Mutants of a minibinder against a Streptomyces DinB-like domain-containing protein

The target was a DinB-like domain-containing protein from Streptomyces.

Target sequence: MTDNARLVAFVRARLDEEEDVARAAGGEGWRCPAEVPGEIHDRTGAIAFSLRTHGYDHHIARQDPARTLQRIETSRVLLDEYAEVAALDTDRPERDFASGRAFGLGFVVRQMAAEHAGHPEYQVKWLPRFTQ

Starting binder sequence: MSEEEEDDEFFRLMALYLLYILQYGGLEKIPRLLEFLRNNPDFNPEDFMEFLKELGVDEEEFEEFARRQ

Predicted starting complex, target first:
Amino acid sequence: MTDNARLVAFVRARLDEEEDVARAAGGEGWRCPAEVPGEIHDRTGAIAFSLRTHGYDHHIARQDPARTLQRIETSRVLLDEYAEVAALDTDRPERDFASGRAFGLGFVVRQMAAEHAGHPEYQVKWLPRFTQ
Amino acid sequence: MSEEEEDDEFFRLMALYLLYILQYGGLEKIPRLLEFLRNNPDFNPEDFMEFLKELGVDEEEFEEFARRQ
Repeated sequence: MTDNARLVAFVRARLDEEEDVARAAGGEGWRCPAEVPGEIHDRTGAIAFSLRTHGYDHHIARQDPARTLQRIETSRVLLDEYAEVAALDTDRPERDFASGRAFGLGFVVRQMAAEHAGHPEYQVKWLPRFTQ
Repeated sequence: MSEEEEDDEFFRLMALYLLYILQYGGLEKIPRLLEFLRNNPDFNPEDFMEFLKELGVDEEEFEEFARRQ
């Protein structure tokens, strides 16, 4: 398995794990009704959370699992696009558009991986760089 | 600016735009960007910035994001 393939596999595994957490939470359409500060309601109107500290509610509501799943889905589209061209993302690329596109996609994938730099399988050599 | 420097800048901007929209939730724009790039291989940095403006990207917010990276 090539190093870029290991990078893609690492990021895909992290997205799969994040998806599992989001689906286990199961909520969608979280909102903060003005009438009851500190409460976060789901799409059905049921109370998903009741908080003592009012400042947290809007931040938490933005983290609803449905929004998380959308971000994950888009990230997978990007990973799949990169995986098809990752062989062109080398230390000494050709100076053509296809190689540059592969490099740019690879830079984004490396940034996604860096969000998980504390993971034991993360490799420091994946740190993104624009220059040699 | 040489052709090599323009190519490097273009791909830097492409990467930064993808990161920007991943963070700010403009997720529907990523497939459009990827399609645009596949169909327009001769783009330079100025044309790319114009495309981003057509997508509704706030240029000042994007440039501030790019400086932080």

All structures and binding changes described here were computed, not measured in the lab.

The first mutant changed the binder's Leu22 to Tyr, in helix 1, where leucine only grazed target residues including Ser75, Val108 and Met112. In terms of predicted binding, this was a large improvement over the starting design, and it became the incumbent, the design on which further mutants were built. Tyrosine packed against all three residues and hydrogen-bonded to Ser75. Its ring probably filled space that leucine had left open, while bringing a hydroxyl to a polar partner.

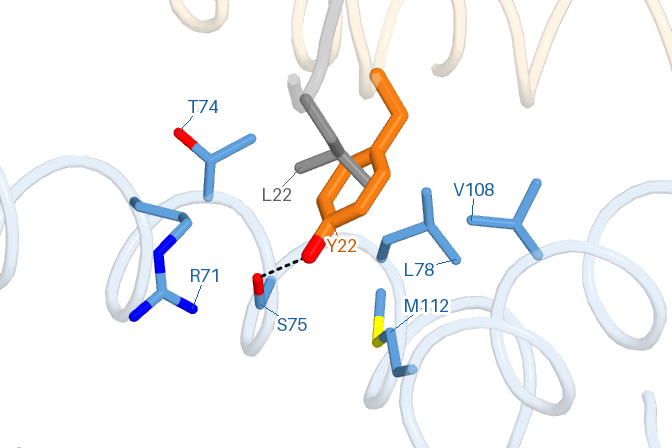
Leu22 to Tyr, with the old side chain gray, the new one orange, and target residues including Ser75, Val108 and Met112 blue. Dashes in these pictures mark polar contacts in a single prediction; only those that persist from model to model count as bonds in the text.

Glu4 to Gln altered a helix 1 residue with no steady target contact. The model estimated that it diminished binding relative to the incumbent. Glutamine only brushed the target's Arg95, and the contacts did not explain the loss.

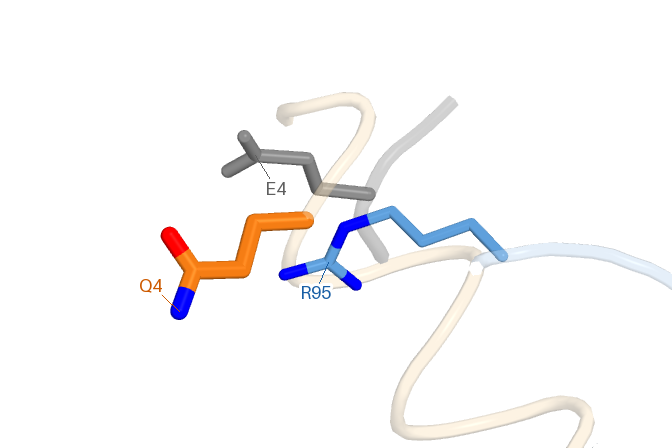
Glu4 to Gln, with target Arg95.

Phe11 to Gly removed a helix 1 ring that lay against the target's Pro93, Ser99, Gly100 and Phe103. According to the prediction, this mutant bound worse than the incumbent. Glycine made only glancing contacts. Lost packing was the likely cause, and glycine also tends to destabilize helices.

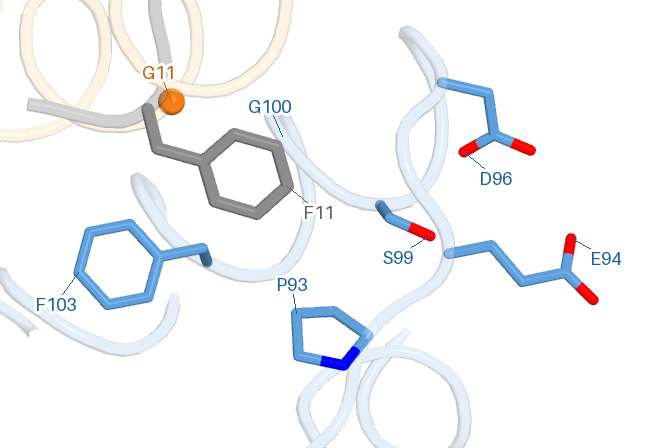
Phe11 to Gly, with target Pro93, Ser99, Gly100 and Phe103.

Leu37 to Met, in helix 2, replaced a side chain resting on the target's Phe97. For predicted binding, this was a step backward from the incumbent. Methionine lay against the target's Arg101 instead, which suggested that leucine's nonpolar contact with the ring was the better fit.

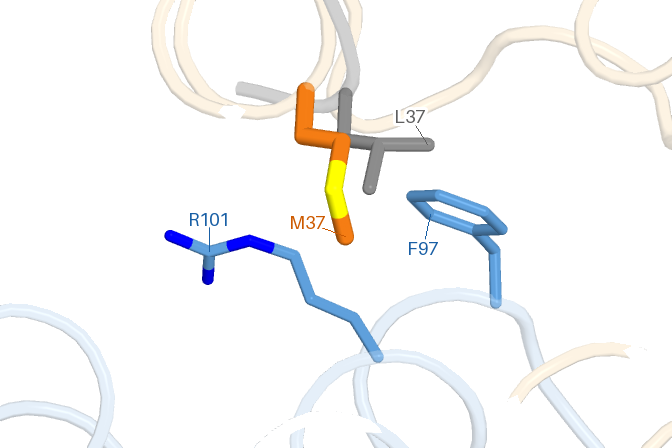
Leu37 to Met, with target Phe97 and Arg101.

Pro41 to Tyr changed a binder loop residue in marginal contact with the target's Phe97. The model estimated that it greatly diminished binding. Tyrosine engaged Phe97 no better, and packing was lost between binder Tyr22 and target Ser75 and between binder Leu34 and target Val77. Proline restricts the backbone, so it may have held the loop in a shape that seated the helices.

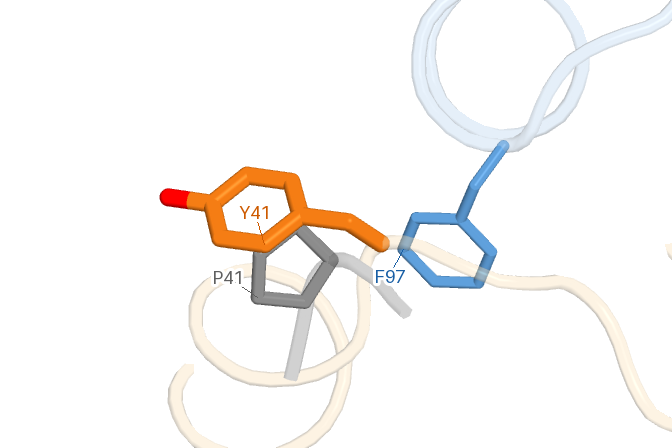
Pro41 to Tyr, with target Phe97.

Phe11 to Ala returned to the ring that covered the target's Pro93, Ser99, Gly100 and Phe103. This mutant was predicted to bind far worse than the incumbent. Alanine kept only the Phe103 contact. Because alanine suits helices, the missing ring was the likeliest cause of both losses at this position, although the contacts did not explain why alanine fared worse than glycine.

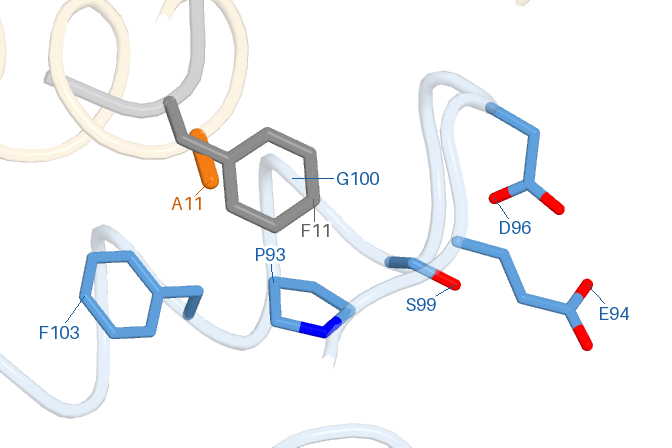
Phe11 to Ala, with target Pro93, Ser99, Gly100 and Phe103.

Phe43 to Ser replaced a binder loop residue that leaned on the target's Phe97. In terms of computed binding, it was a large step backward. Serine's backbone hydrogen-bonded to the target's Arg95, but both this position and the binder's Phe10 lost their packing with Phe97. One polar contact apparently could not replace a cluster of aromatic rings.

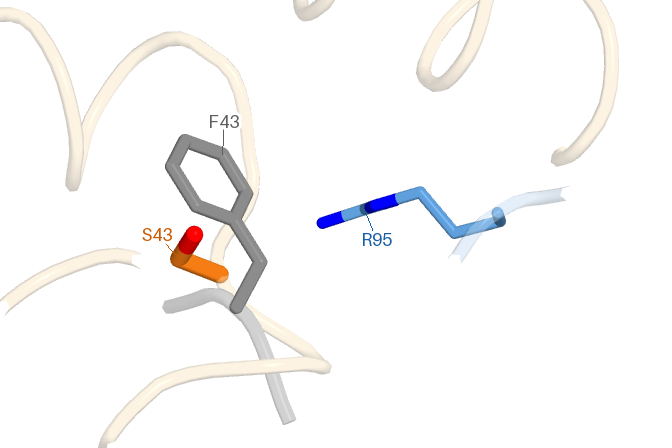
Phe43 to Ser, with the old binder laid onto the new pose, beside target Arg95.

Arg38 to Glu reversed the charge of a helix 2 residue that formed a salt bridge with the target's Glu81. By the model's estimate, binding fell sharply. The new glutamate sat close to Glu81, so an attraction had probably become a repulsion between two negative charges.

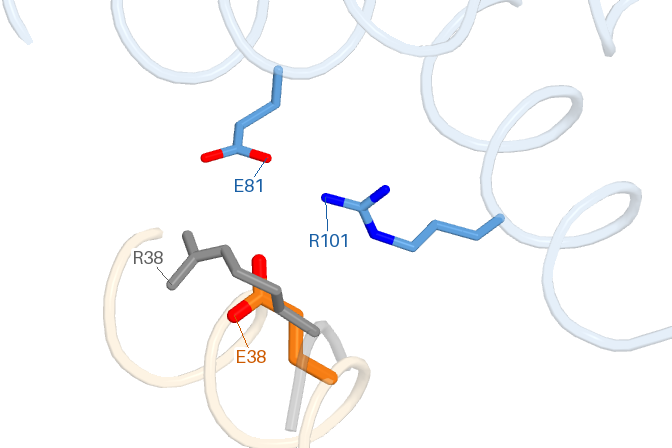
Arg38 to Glu, with target Glu81 and Arg101.

Met14 to His altered a helix 1 residue that lightly touched the target's Phe97, Gly100, Arg101 and Gly104. According to the prediction, the mutant bound far worse than the incumbent. Histidine settled against Gly100, while the binder's Tyr22 lost its hydrogen bond and packing with target Ser75. A rigid, polar ring in place of flexible methionine may have shifted how the helix lay.

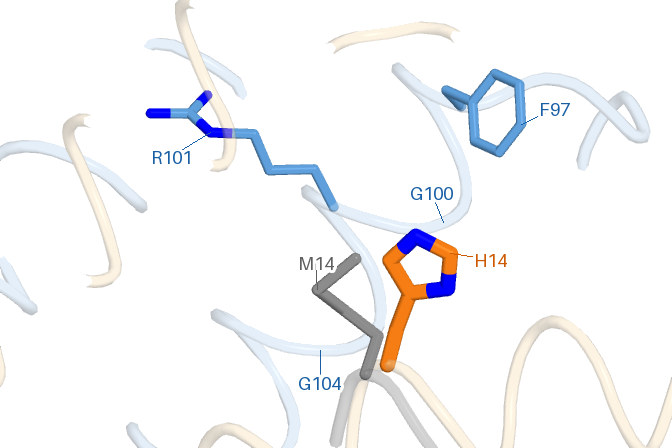
Met14 to His, with target Phe97, Gly100, Arg101 and Gly104.

Leu37 to Ile exchanged the helix 2 leucine on the target's Phe97 for its isomer. For predicted binding, this was a major setback. Isoleucine kept Phe97 and added the target's Arg101, so lost contacts were not the explanation. Branching next to the backbone may have suited the helix poorly. Together with the methionine result, this suggested that leucine's shape mattered beyond its being nonpolar.

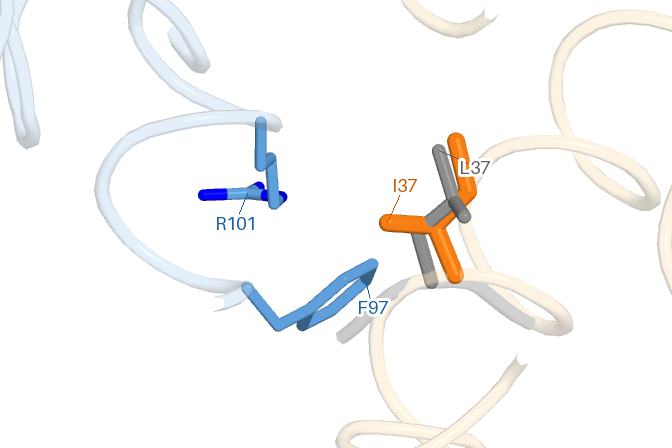
Leu37 to Ile, with target Phe97 and Arg101.

Phe10 to Val replaced a helix 1 ring that packed against the target's Phe97 and Gly100. The model estimated that the mutation weakened binding. Valine made no steady target contact, probably because it was too short to reach.

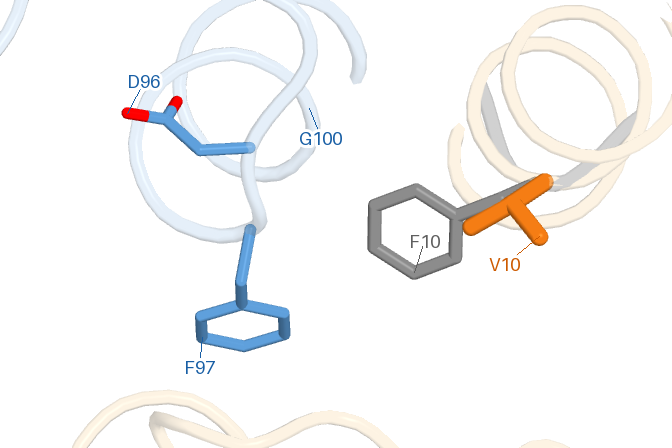
Phe10 to Val, with target Asp96, Phe97 and Gly100.

Phe10 to Leu put a longer aliphatic side chain in place of the same ring on target Phe97 and Gly100. This mutant was predicted to bind much worse than the incumbent. Leucine also found no steady contact, suggesting that the site needed the reach and flat face of phenylalanine. Why it fared worse than valine was unclear.

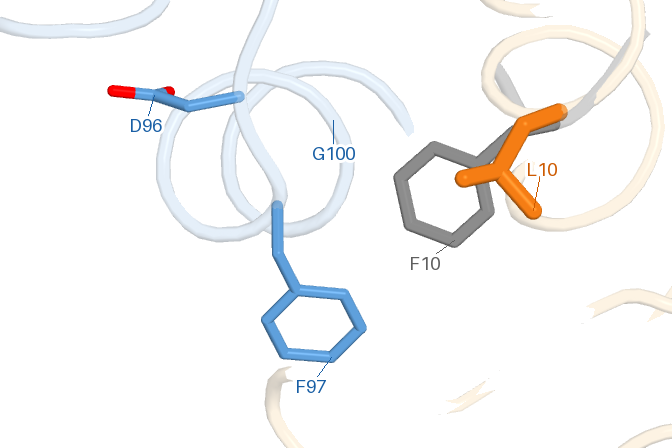
Phe10 to Leu, with target Asp96, Phe97 and Gly100.

Pro31 to Arg changed a helix 2 residue with no lasting target contact. In terms of predicted binding, it was an improvement, and this mutant, carrying both Tyr22 and Arg31, became the incumbent. Arginine formed a salt bridge with the target's Glu73 and packed against its Val77, while the binder's Glu4 gained a salt bridge with target Arg95. A long side chain with a positive tip probably suited these neighboring nonpolar and acidic residues, and removing proline may also have helped the helix.

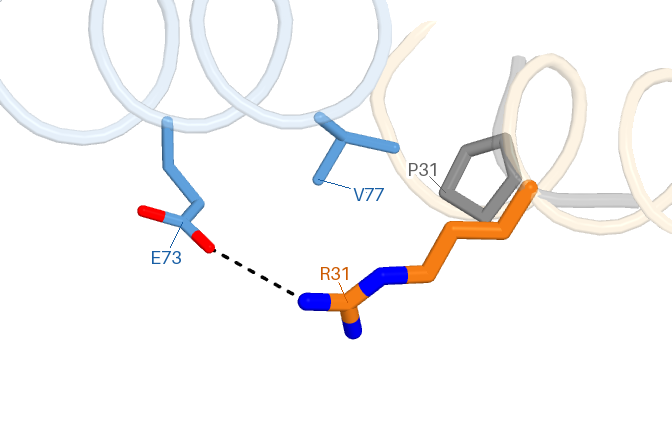
Pro31 to Arg, with target Glu73 and Val77.

Tyr22 to Ala shortened the helix 1 side chain that touched the target's Thr74, Ser75, Leu78, Val108 and Met112 and hydrogen-bonded to Ser75. The model estimated that binding dropped far below that of the new incumbent. Alanine only skimmed Thr74, Leu78 and Val108. Like the original leucine, it apparently left the site underfilled, though neither comparison separated the ring's contribution from the hydroxyl's.

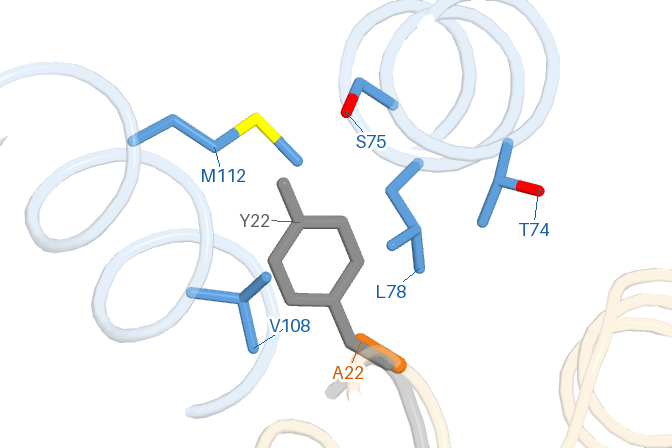
Tyr22 to Ala, with target Thr74, Ser75, Leu78, Val108 and Met112.

Leu16 to Met altered a helix 1 residue lying against the target's Phe130. According to the prediction, this mutant bound about as well as the incumbent, which stayed in place. Methionine packed against the target's Phe107 instead, plausibly an even trade of one aromatic partner for another.

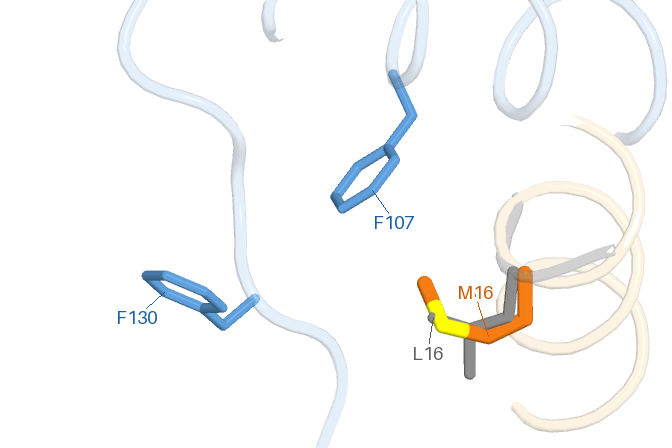
Leu16 to Met, with target Phe107 and Phe130.

Glu4 to Met replaced the helix 1 glutamate that now paired with the target's Arg95. For predicted binding, it was neither a clear gain nor a clear loss, and it was not kept. Methionine made no steady target contact, suggesting that this salt bridge near the binder's end contributed little.

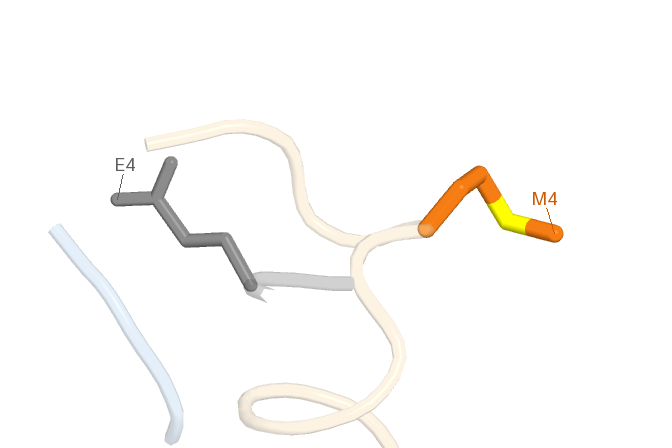
Glu4 to Met, with the old binder laid onto the new pose and no target residue close enough to draw.

Asn40 to Tyr changed a binder loop residue that grazed the target's Phe97. The model estimated that binding was essentially unchanged, and the incumbent stood. Tyrosine also only grazed Phe97, so its larger ring apparently found nothing more to pack against.

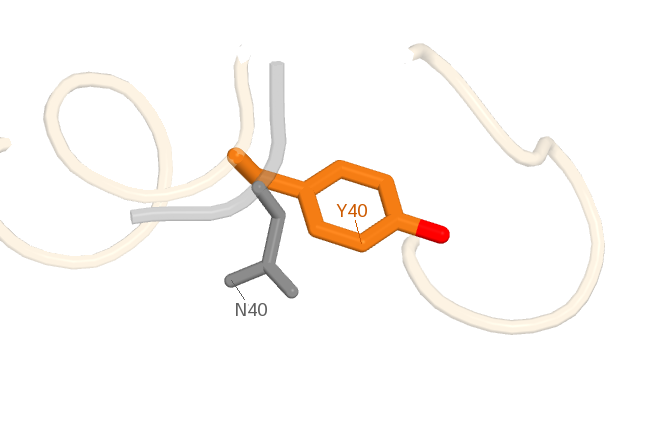
Asn40 to Tyr, with no target residue close enough to draw.

The best design of the series carried Leu22 to Tyr and Pro31 to Arg. It was predicted to bind far better than the starting design, with a confidently modelled interface.

Final binder sequence: MSEEEEDDEFFRLMALYLLYIYQYGGLEKIRRLLEFLRNNPDFNPEDFMEFLKELGVDEEEFEEFARRQ

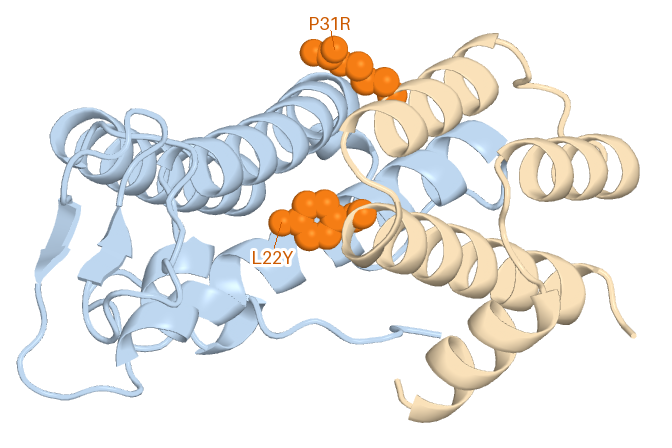
The final complex, with the target pale blue, the binder pale orange, and the binder's Tyr22 and Arg31 side chains as orange spheres.

Against this target, the predictions favored aromatic side chains at three positions on binder helix 1. Tyr22 sat among the target's Leu78, Val108 and Met112 and hydrogen-bonded to its Ser75, while Phe10 and Phe11 covered the target surface around Phe97, Gly100 and Phe103. The binder's Leu37 and Phe43 completed the nonpolar cluster around target Phe97. On helix 2, the predictions favored positive charges facing the target's acids, with binder Arg31 opposite Glu73 and binder Arg38 opposite Glu81.

The predictions argued against shrinking those aromatic residues, placing an acid beside target Glu81, or treating methionine and isoleucine as equivalents of the binder's Leu37. They also favored keeping the binder's flexible Met14 and rigid Pro41, despite their modest contacts. Binder positions 16 and 40 each tolerated the one substitution tried, and position 4 gave mixed results.